The starting design was a nanobody modelled against the UPF0122 protein MFMK1_002037 from Bacillota, lying along a helical stretch near the target's C-terminus.

Target: MLVKTTRMARLFDFYGELLTEKQQLMIELYYHHDLSLGEISDQLAVSRQAVHDNLRRTEKILQEYENKIKLISRYENITLEIIGLQNLLDEAVQDPHLKQRGKKMLDAVKEKLIP

Starting nanobody: EVQLQASGGGLVQAGGSLRLSCAASGSISRVLVMAWYRQSPGKERELVAKSYRRWTVYADSVKGRFTISNDAAKNTVDLQMNSLKPEDTAVYYCNALIVKIVLGSLTTSDVWGQGTQVTVSS

Modelled complex:
Amino acid sequence: MLVKTTRMARLFDFYGELLTEKQQLMIELYYHHDLSLGEISDQLAVSRQAVHDNLRRTEKILQEYENKIKLISRYENITLEIIGLQNLLDEAVQDPHLKQRGKKMLDAVKEKLIP
Amino acid sequence: EVQLQASGGGLVQAGGSLRLSCAASGSISRVLVMAWYRQSPGKERELVAKSYRRWTVYADSVKGRFTISNDAAKNTVDLQMNSLKPEDTAVYYCNALIVKIVLGSLTTSDVWGQGTQVTVSS
């Protein structure tokens, strides 16, 4: 049974460009456009089972990419480091202008991690 | 889910020392930053010391006198307070910044321990 999860949507966000165009289309329709298997089946003129099987294989492939490459794990770890540093910066720097500048720099780093 | 237990407060004469200890229990893998704050009567709670990994921050009023330290094996953060002054008299609170993942996003929140009274007599 396919279950729409936040985790799988993130896997697609990080690794989707490594998929074939057919895989990208089905997973985009399922996770980002929130279509049912039946709706995807109707739109692409394929059976429900073919949609299910393609999505299942694609989910497995995405999980294998993360197991080997660990982009999501690294993103989460770097984000935790930035949060910890921001928390310290709020207390370590007394000059309001310097504090604000440091916070903006760390926010910019966080935004570069977003896929 | 994370609980903090502070101990070590008491009465001490000026120039003396105390060591406060804060033990974290529960979902301790979620603890990112640990800190000590204090509050004197009629004043707002203020930071005393904060610890993140190998980095520390101290309030100017305690630099050189207080030392924050972590024991990862015991999940504790201690505050060694030396050369105590009457103005250090306050309720001291242990604090932890907790991380969690909600709907794929990292969020933070604070957990506070019970305060422990430190009284420095002249």

Residues are numbered sequentially along each chain, not by an antibody scheme. The nanobody's CDR2 loop covered the target from E81 to A92, with salt bridges from R53 to target E81 and from K50 to target E91. CDR1 met target I83, G84 and N87, while CDR3 reached T79, L80, I83 and N87.

All structures and binding effects described here were computed, not measured. Each round made swaps in the reference, meaning the best nanobody up to that point.

## Round 1: K50Y/L97E

Relative to the reference, K50Y/L97E was predicted to bind worse. K50 in CDR2 had hydrogen-bonded to target N87, touched L88 and formed the salt bridge with E91, while L97 in CDR3 had rested against N87. The variant could not be placed reliably. Removing a positive charge and adding a negative one may suit this acidic helix poorly, though the two effects were not separated.

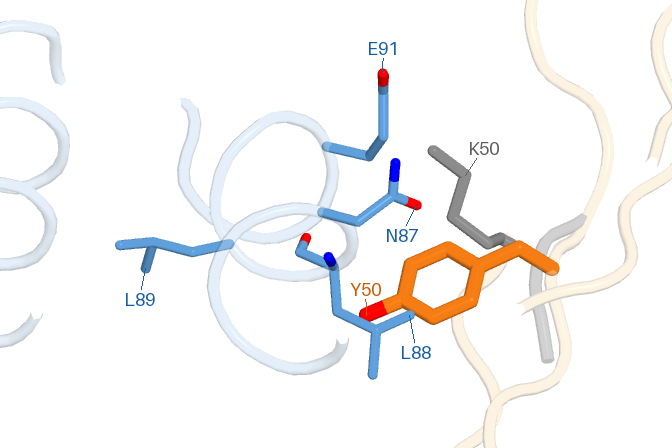
K50Y overlaid on the earlier pose near target N87, L88 and E91, with the old side chain gray, the new one orange and target residues blue. Dashes in these pictures mark polar contacts in a single prediction; the text goes by what most predictions agree on, which may be fewer bonds.

## Round 2: Y52N/L97N

Versus the reference, Y52N/L97N bound worse in the prediction. Y52 in CDR2 had hydrogen-bonded to target E81 and covered G84, L85 and L88. No dependable pose emerged. Asparagine offers less nonpolar surface than either original residue, which may have mattered at both sites.

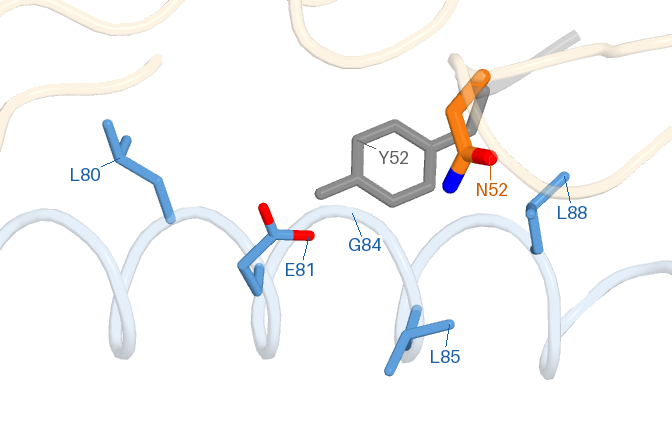
Y52N overlaid on the earlier pose, beside target E81, G84, L85 and L88.

## Round 3: Y52I/L97K

Per the model, Y52I/L97K probably impaired recognition of the target, and the binding position became uncertain. Isoleucine could not make Y52's hydrogen bond to target E81, and lysine put a charge where L97 had met target N87. Every L97 replacement so far had come with another swap, so its own cost was unknown.

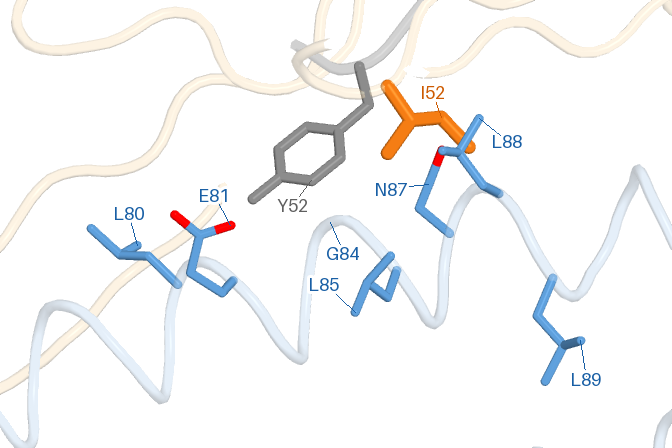
Y52I overlaid on the earlier pose, with target E81, G84, L85 and L88.

## Round 4: K50Y/I101R

K50Y/I101R weakened predicted binding. I101 in CDR3 had only grazed target E76. Arginine could in principle pair with that glutamate, but there was no trustworthy pose to show it. As in round 1, losing the bridge from K50 to target E91 was a plausible but unisolated cause.

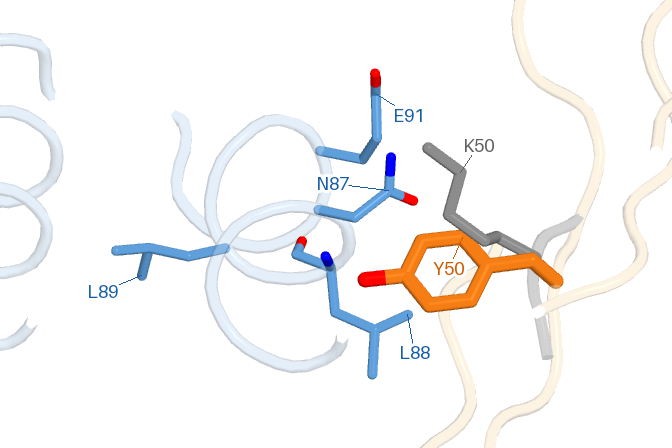
K50Y overlaid on the earlier pose, facing target N87, L88 and E91.

## Round 5: V33I

Relative to the reference, V33I was expected to bind worse. V33 in CDR1 had sat against target N87, and with isoleucine the model found no convincing placement. The swap added just one methylene group, suggesting little spare room there.

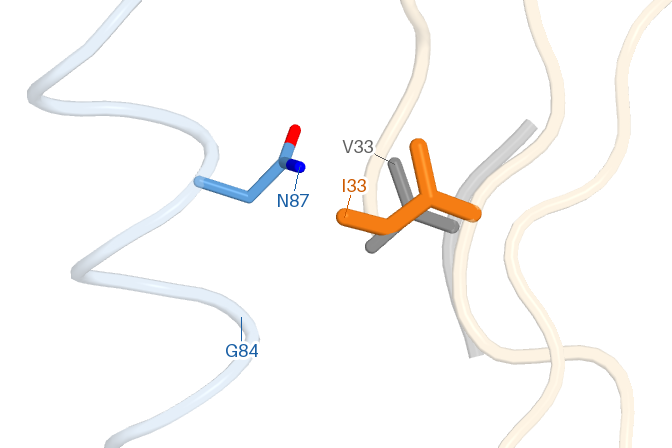
V33I next to target G84 and N87.

## Round 6: Y52I

Versus the reference, Y52I alone gave worse computed binding and no settled pose, so round 3's lysine was not needed for a loss. A branched aliphatic side chain probably could not reproduce the tyrosine's reach to target E81 or its flat cover over G84, L85 and L88.

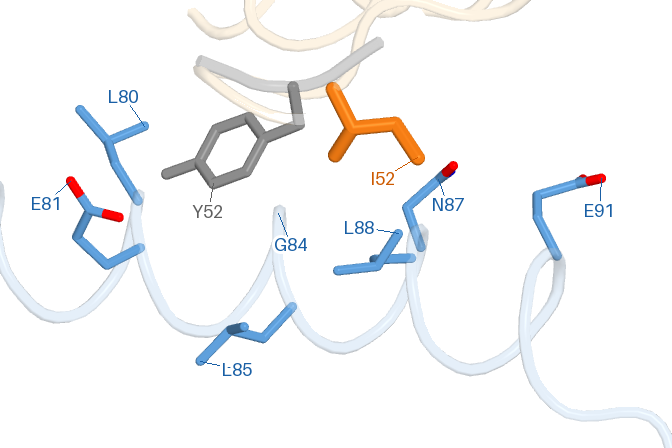
Y52I among target E81, G84, L85 and L88.

## Round 7: W55R/I101K

Per the model, W55R/I101K probably impaired recognition. W55 in CDR2 had lain against target L85 and L88, whereas I101 had hardly met the target. The variant's position was unresolved. Putting a charge against two leucines seemed the likelier problem, although neither swap was tried alone.

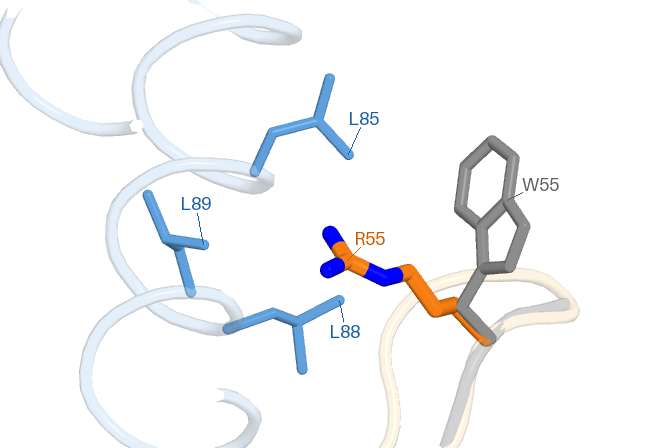
W55R overlaid on the earlier pose, by target L85, L88 and L89.

## Round 8: V57K

V57K weakened modelled binding and left the pose in doubt. V57 in CDR2 had nestled against target L88, E91 and A92. Despite the nearby glutamate, the spot apparently suited a compact nonpolar residue better than a long, charged one. The starting design remained the reference.

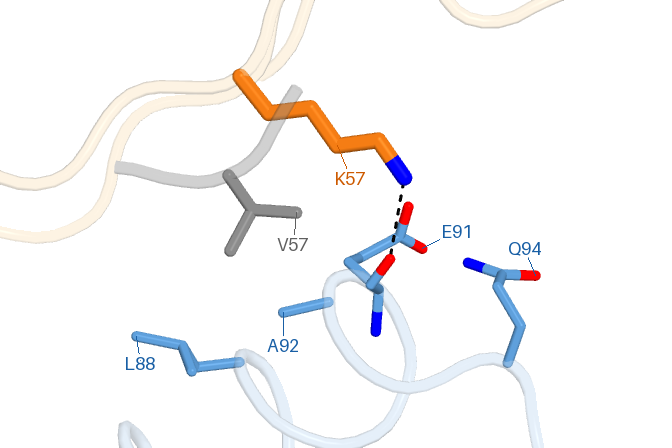
V57K near target L88, E91, A92 and Q94.

## Round 9: L103F

Relative to the reference, L103F was predicted to bind far better, and it became the new reference. L103 in CDR3 had only brushed target T6. F103 instead settled against target R7, R10, L11 and I72, linking the N-terminal helix with a residue distant in sequence.

The ring probably suited this mix of hydrophobic residues and arginine stems, anchoring the loop. Nearby, the nanobody's G104 gained a backbone hydrogen bond to target E76, which L106 now also touched.

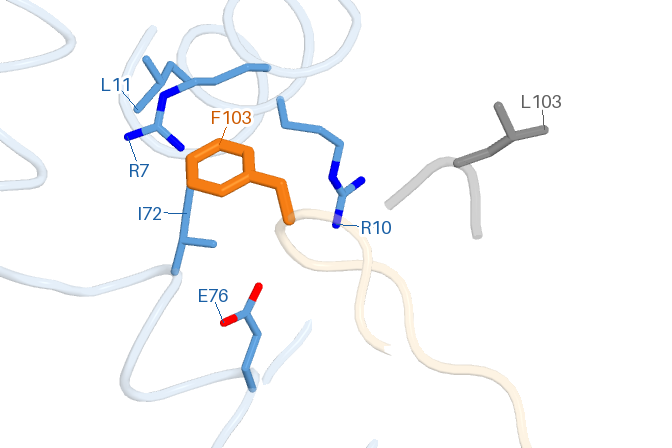
L103F with the old binder overlaid on the new pose, among target R7, R10, L11, I72 and E76.

## Round 10: L97Q/G104Y

Versus the reference, L97Q/G104Y bound far worse in the model, with no credible pose. L97 had contacted target N87, and G104 had made the new backbone bond to target E76. Tyrosine may have crowded the loop beside F103, but the glutamine could also have contributed.

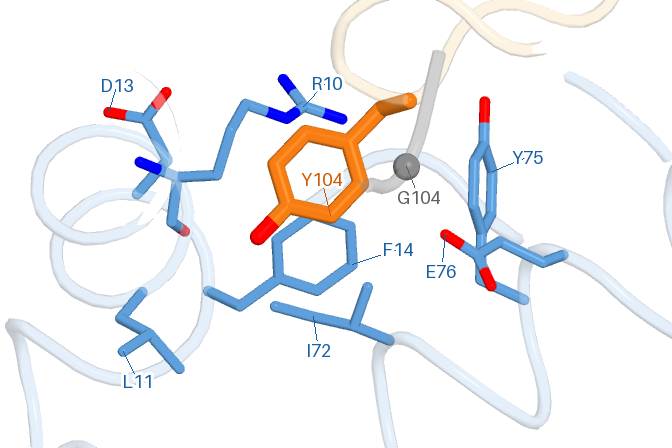
G104Y overlaid on the earlier pose, near target R10, D13, I72 and E76.

## Round 11: Y52H

Per the model, Y52H probably impaired recognition. Histidine kept the hydrogen bond to target E81 and the contacts with G84 and L88. It also leaned against E81 but no longer reached L85. The hydrogen bond was apparently not enough to match tyrosine, perhaps because the smaller, more polar ring covered the helix less well.

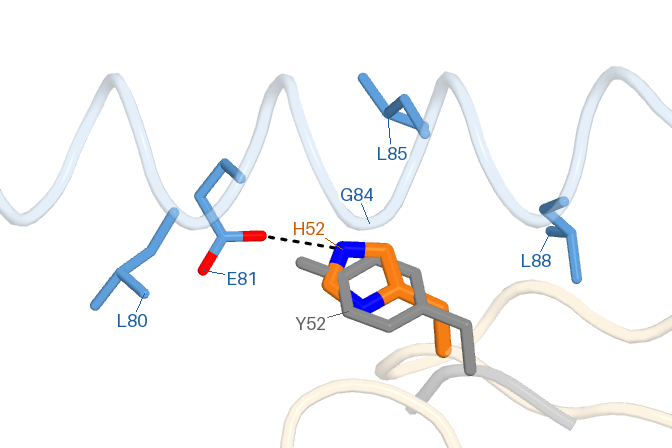
Y52H alongside target E81, G84, L85 and L88.

## Round 12: R53K/S105Y

R53K/S105Y weakened predicted binding. In CDR2, K53 preserved the salt bridge to target E81. In CDR3, S105 had made no lasting contact, and Y105 reached target T6. Meanwhile the nanobody's F103 lost target L11 and I72. That partial unseating might explain the result, but it could not be assigned to either swap.

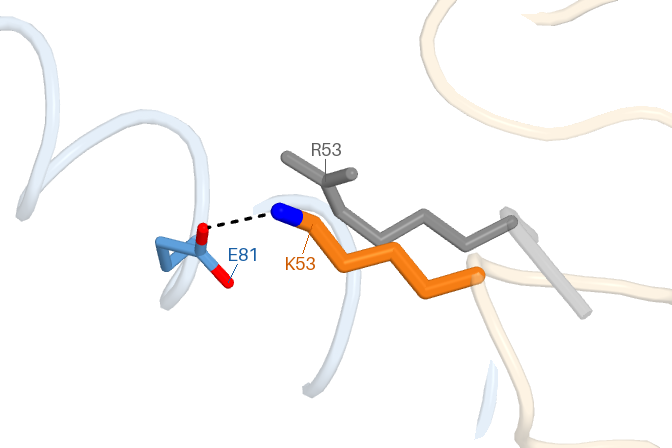
R53K opposite target E81.

## Round 13: Y52V

Relative to the reference, Y52V was expected to bind far worse, and no reliable pose was found. Valine can neither hydrogen-bond to target E81 nor span G84, L85 and L88 as a ring does. Those losses presumably mattered in this background.

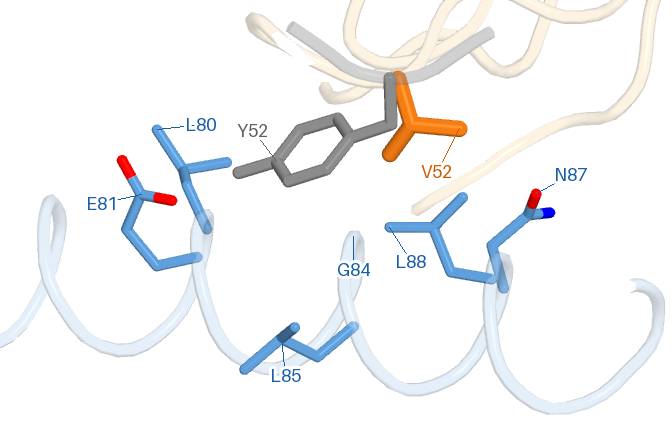
Y52V with target E81, G84, L85 and L88.

## Round 14: Y52V/S105Y

Versus the reference, Y52V/S105Y bound better in the prediction, and both swaps were carried forward. V52 touched target G84 and L88 but lacked tyrosine's contacts with E81 and L85. Y105 lay against target R10, rather than T6 as in round 12, and the nanobody's L106 gained target Y75. In CDR2, K50 and V57 lost target L88, and V57 also lost A92.

Only S105Y distinguished this variant from round 13, so it accounted for the rescue of V52. Laying an aromatic ring against arginine may have strengthened CDR3's hold enough to offset a lighter CDR2 contact. S105Y was never tried alone, so whether valine itself helped remained unknown.

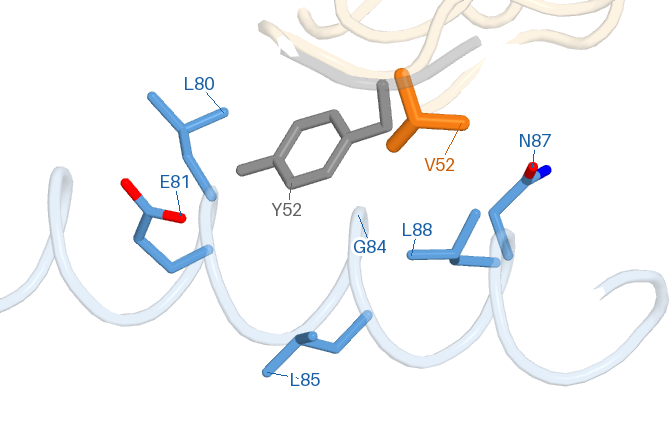
Y52V in the double variant, beside target E81, G84, L85 and L88.

## Round 15: L32T

Per the model, L32T probably impaired recognition severely, leaving no clear placement. L32 in CDR1 had pressed against target I83. Threonine is shorter and more polar, and likely could not sustain that hydrophobic contact.

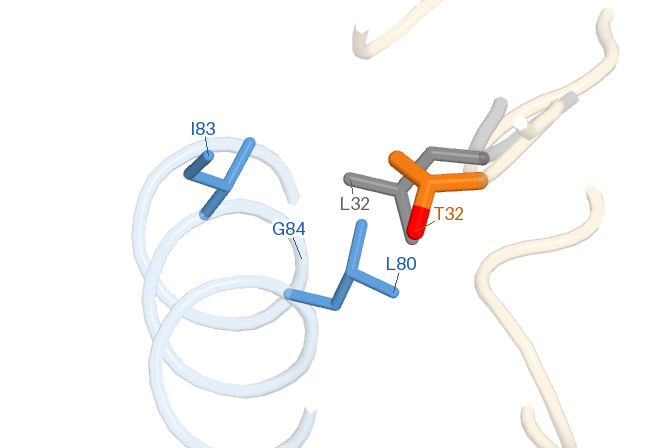
L32T near target L80, I83 and G84.

## Round 16: G104W

G104W greatly weakened computed binding, and the pose was indeterminate. In the reference, G104's backbone hydrogen-bonded to both target R10 and E76. Glycine allows a close approach and backbone angles that other residues resist. Either could explain why this swap and the tyrosine variant of round 10 fared so poorly.

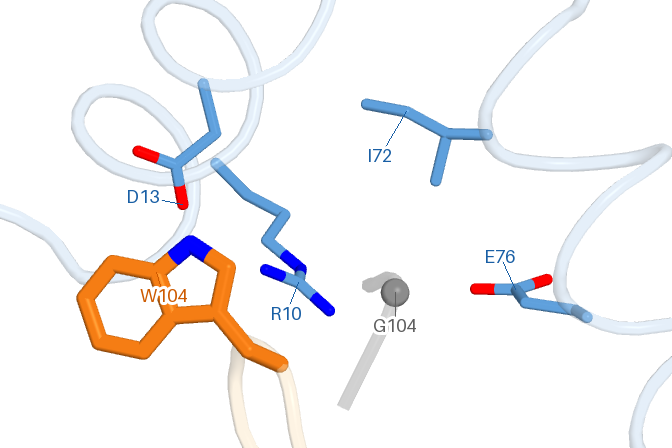
G104W overlaid on the earlier pose, amid target R10, D13, I72 and E76.

## Round 17: I98A/L106I

Relative to the reference, I98A/L106I was predicted to bind better, and both CDR3 swaps were kept. Neither isoleucine nor alanine at 98 made a persistent target contact. I106 retained target E76 and T79 but gave up Y75 and L80, and the nanobody's T108 lost target I83. These thinner contacts did not explain the gain, and neither swap could be credited separately.

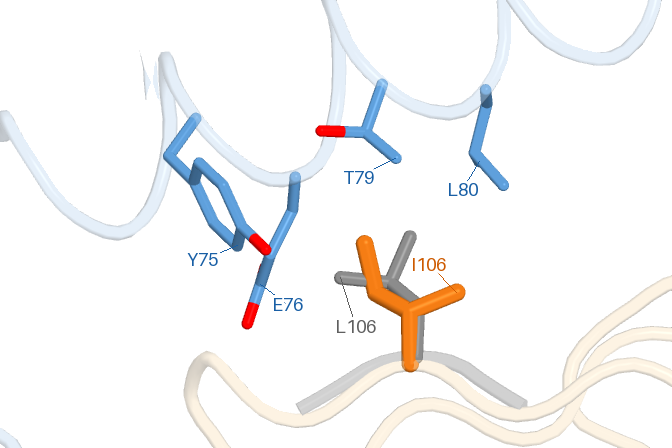
L106I beside target Y75, E76, T79 and L80.

## The resulting design

The best design overall carried Y52V/I98A/L103F/S105Y/L106I. It was predicted to bind far better than the start, with moderate confidence in its interface.

Final nanobody: EVQLQASGGGLVQAGGSLRLSCAASGSISRVLVMAWYRQSPGKERELVAKSVRRWTVYADSVKGRFTISNDAAKNTVDLQMNSLKPEDTAVYYCNALAVKIVFGYITTSDVWGQGTQVTVSS

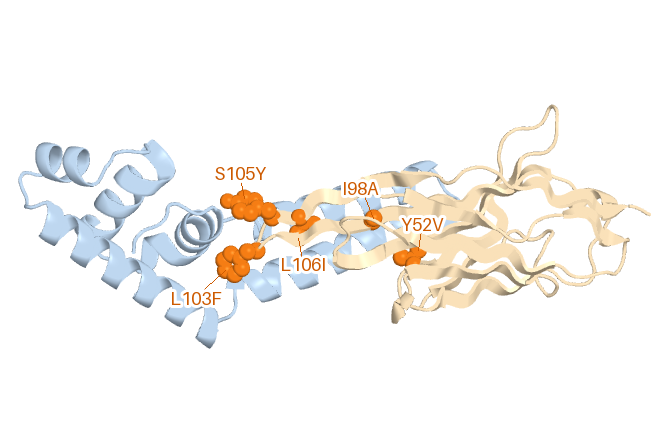
The whole final complex, with the target pale blue, the binder pale orange and side chains that differ from the start as orange spheres.

## What the predictions favored

The clearest preference was for an aromatic anchor in CDR3, with F103 against target R7, R10, L11, E66 and I72. Beside it, the predictions favored glycine at 104, bonding through its backbone to target R10 and E76. Tyrosine at 105 helped in the V52 background, where it met R10.

Along the target's C-terminal helix, the favored designs kept positive K50 and R53 opposite target E91 and E81. They also kept nonpolar side chains: L32 against target I83, V33 against N87, W55 against L88, V57 against E91, and V99, I101 and I106 along E76 to L80. Position 52 depended on context, with tyrosine beating every single replacement and valine succeeding only alongside Y105.

The predictions argued against bulk at nanobody positions 33 and 104, a small polar residue at 32 and lysine at 57. Replacing K50, W55 or I101, or making 97 polar, also fared poorly, though only in paired swaps. No variant that added a charged residue at a neutral position improved predicted binding, even near the target's glutamates.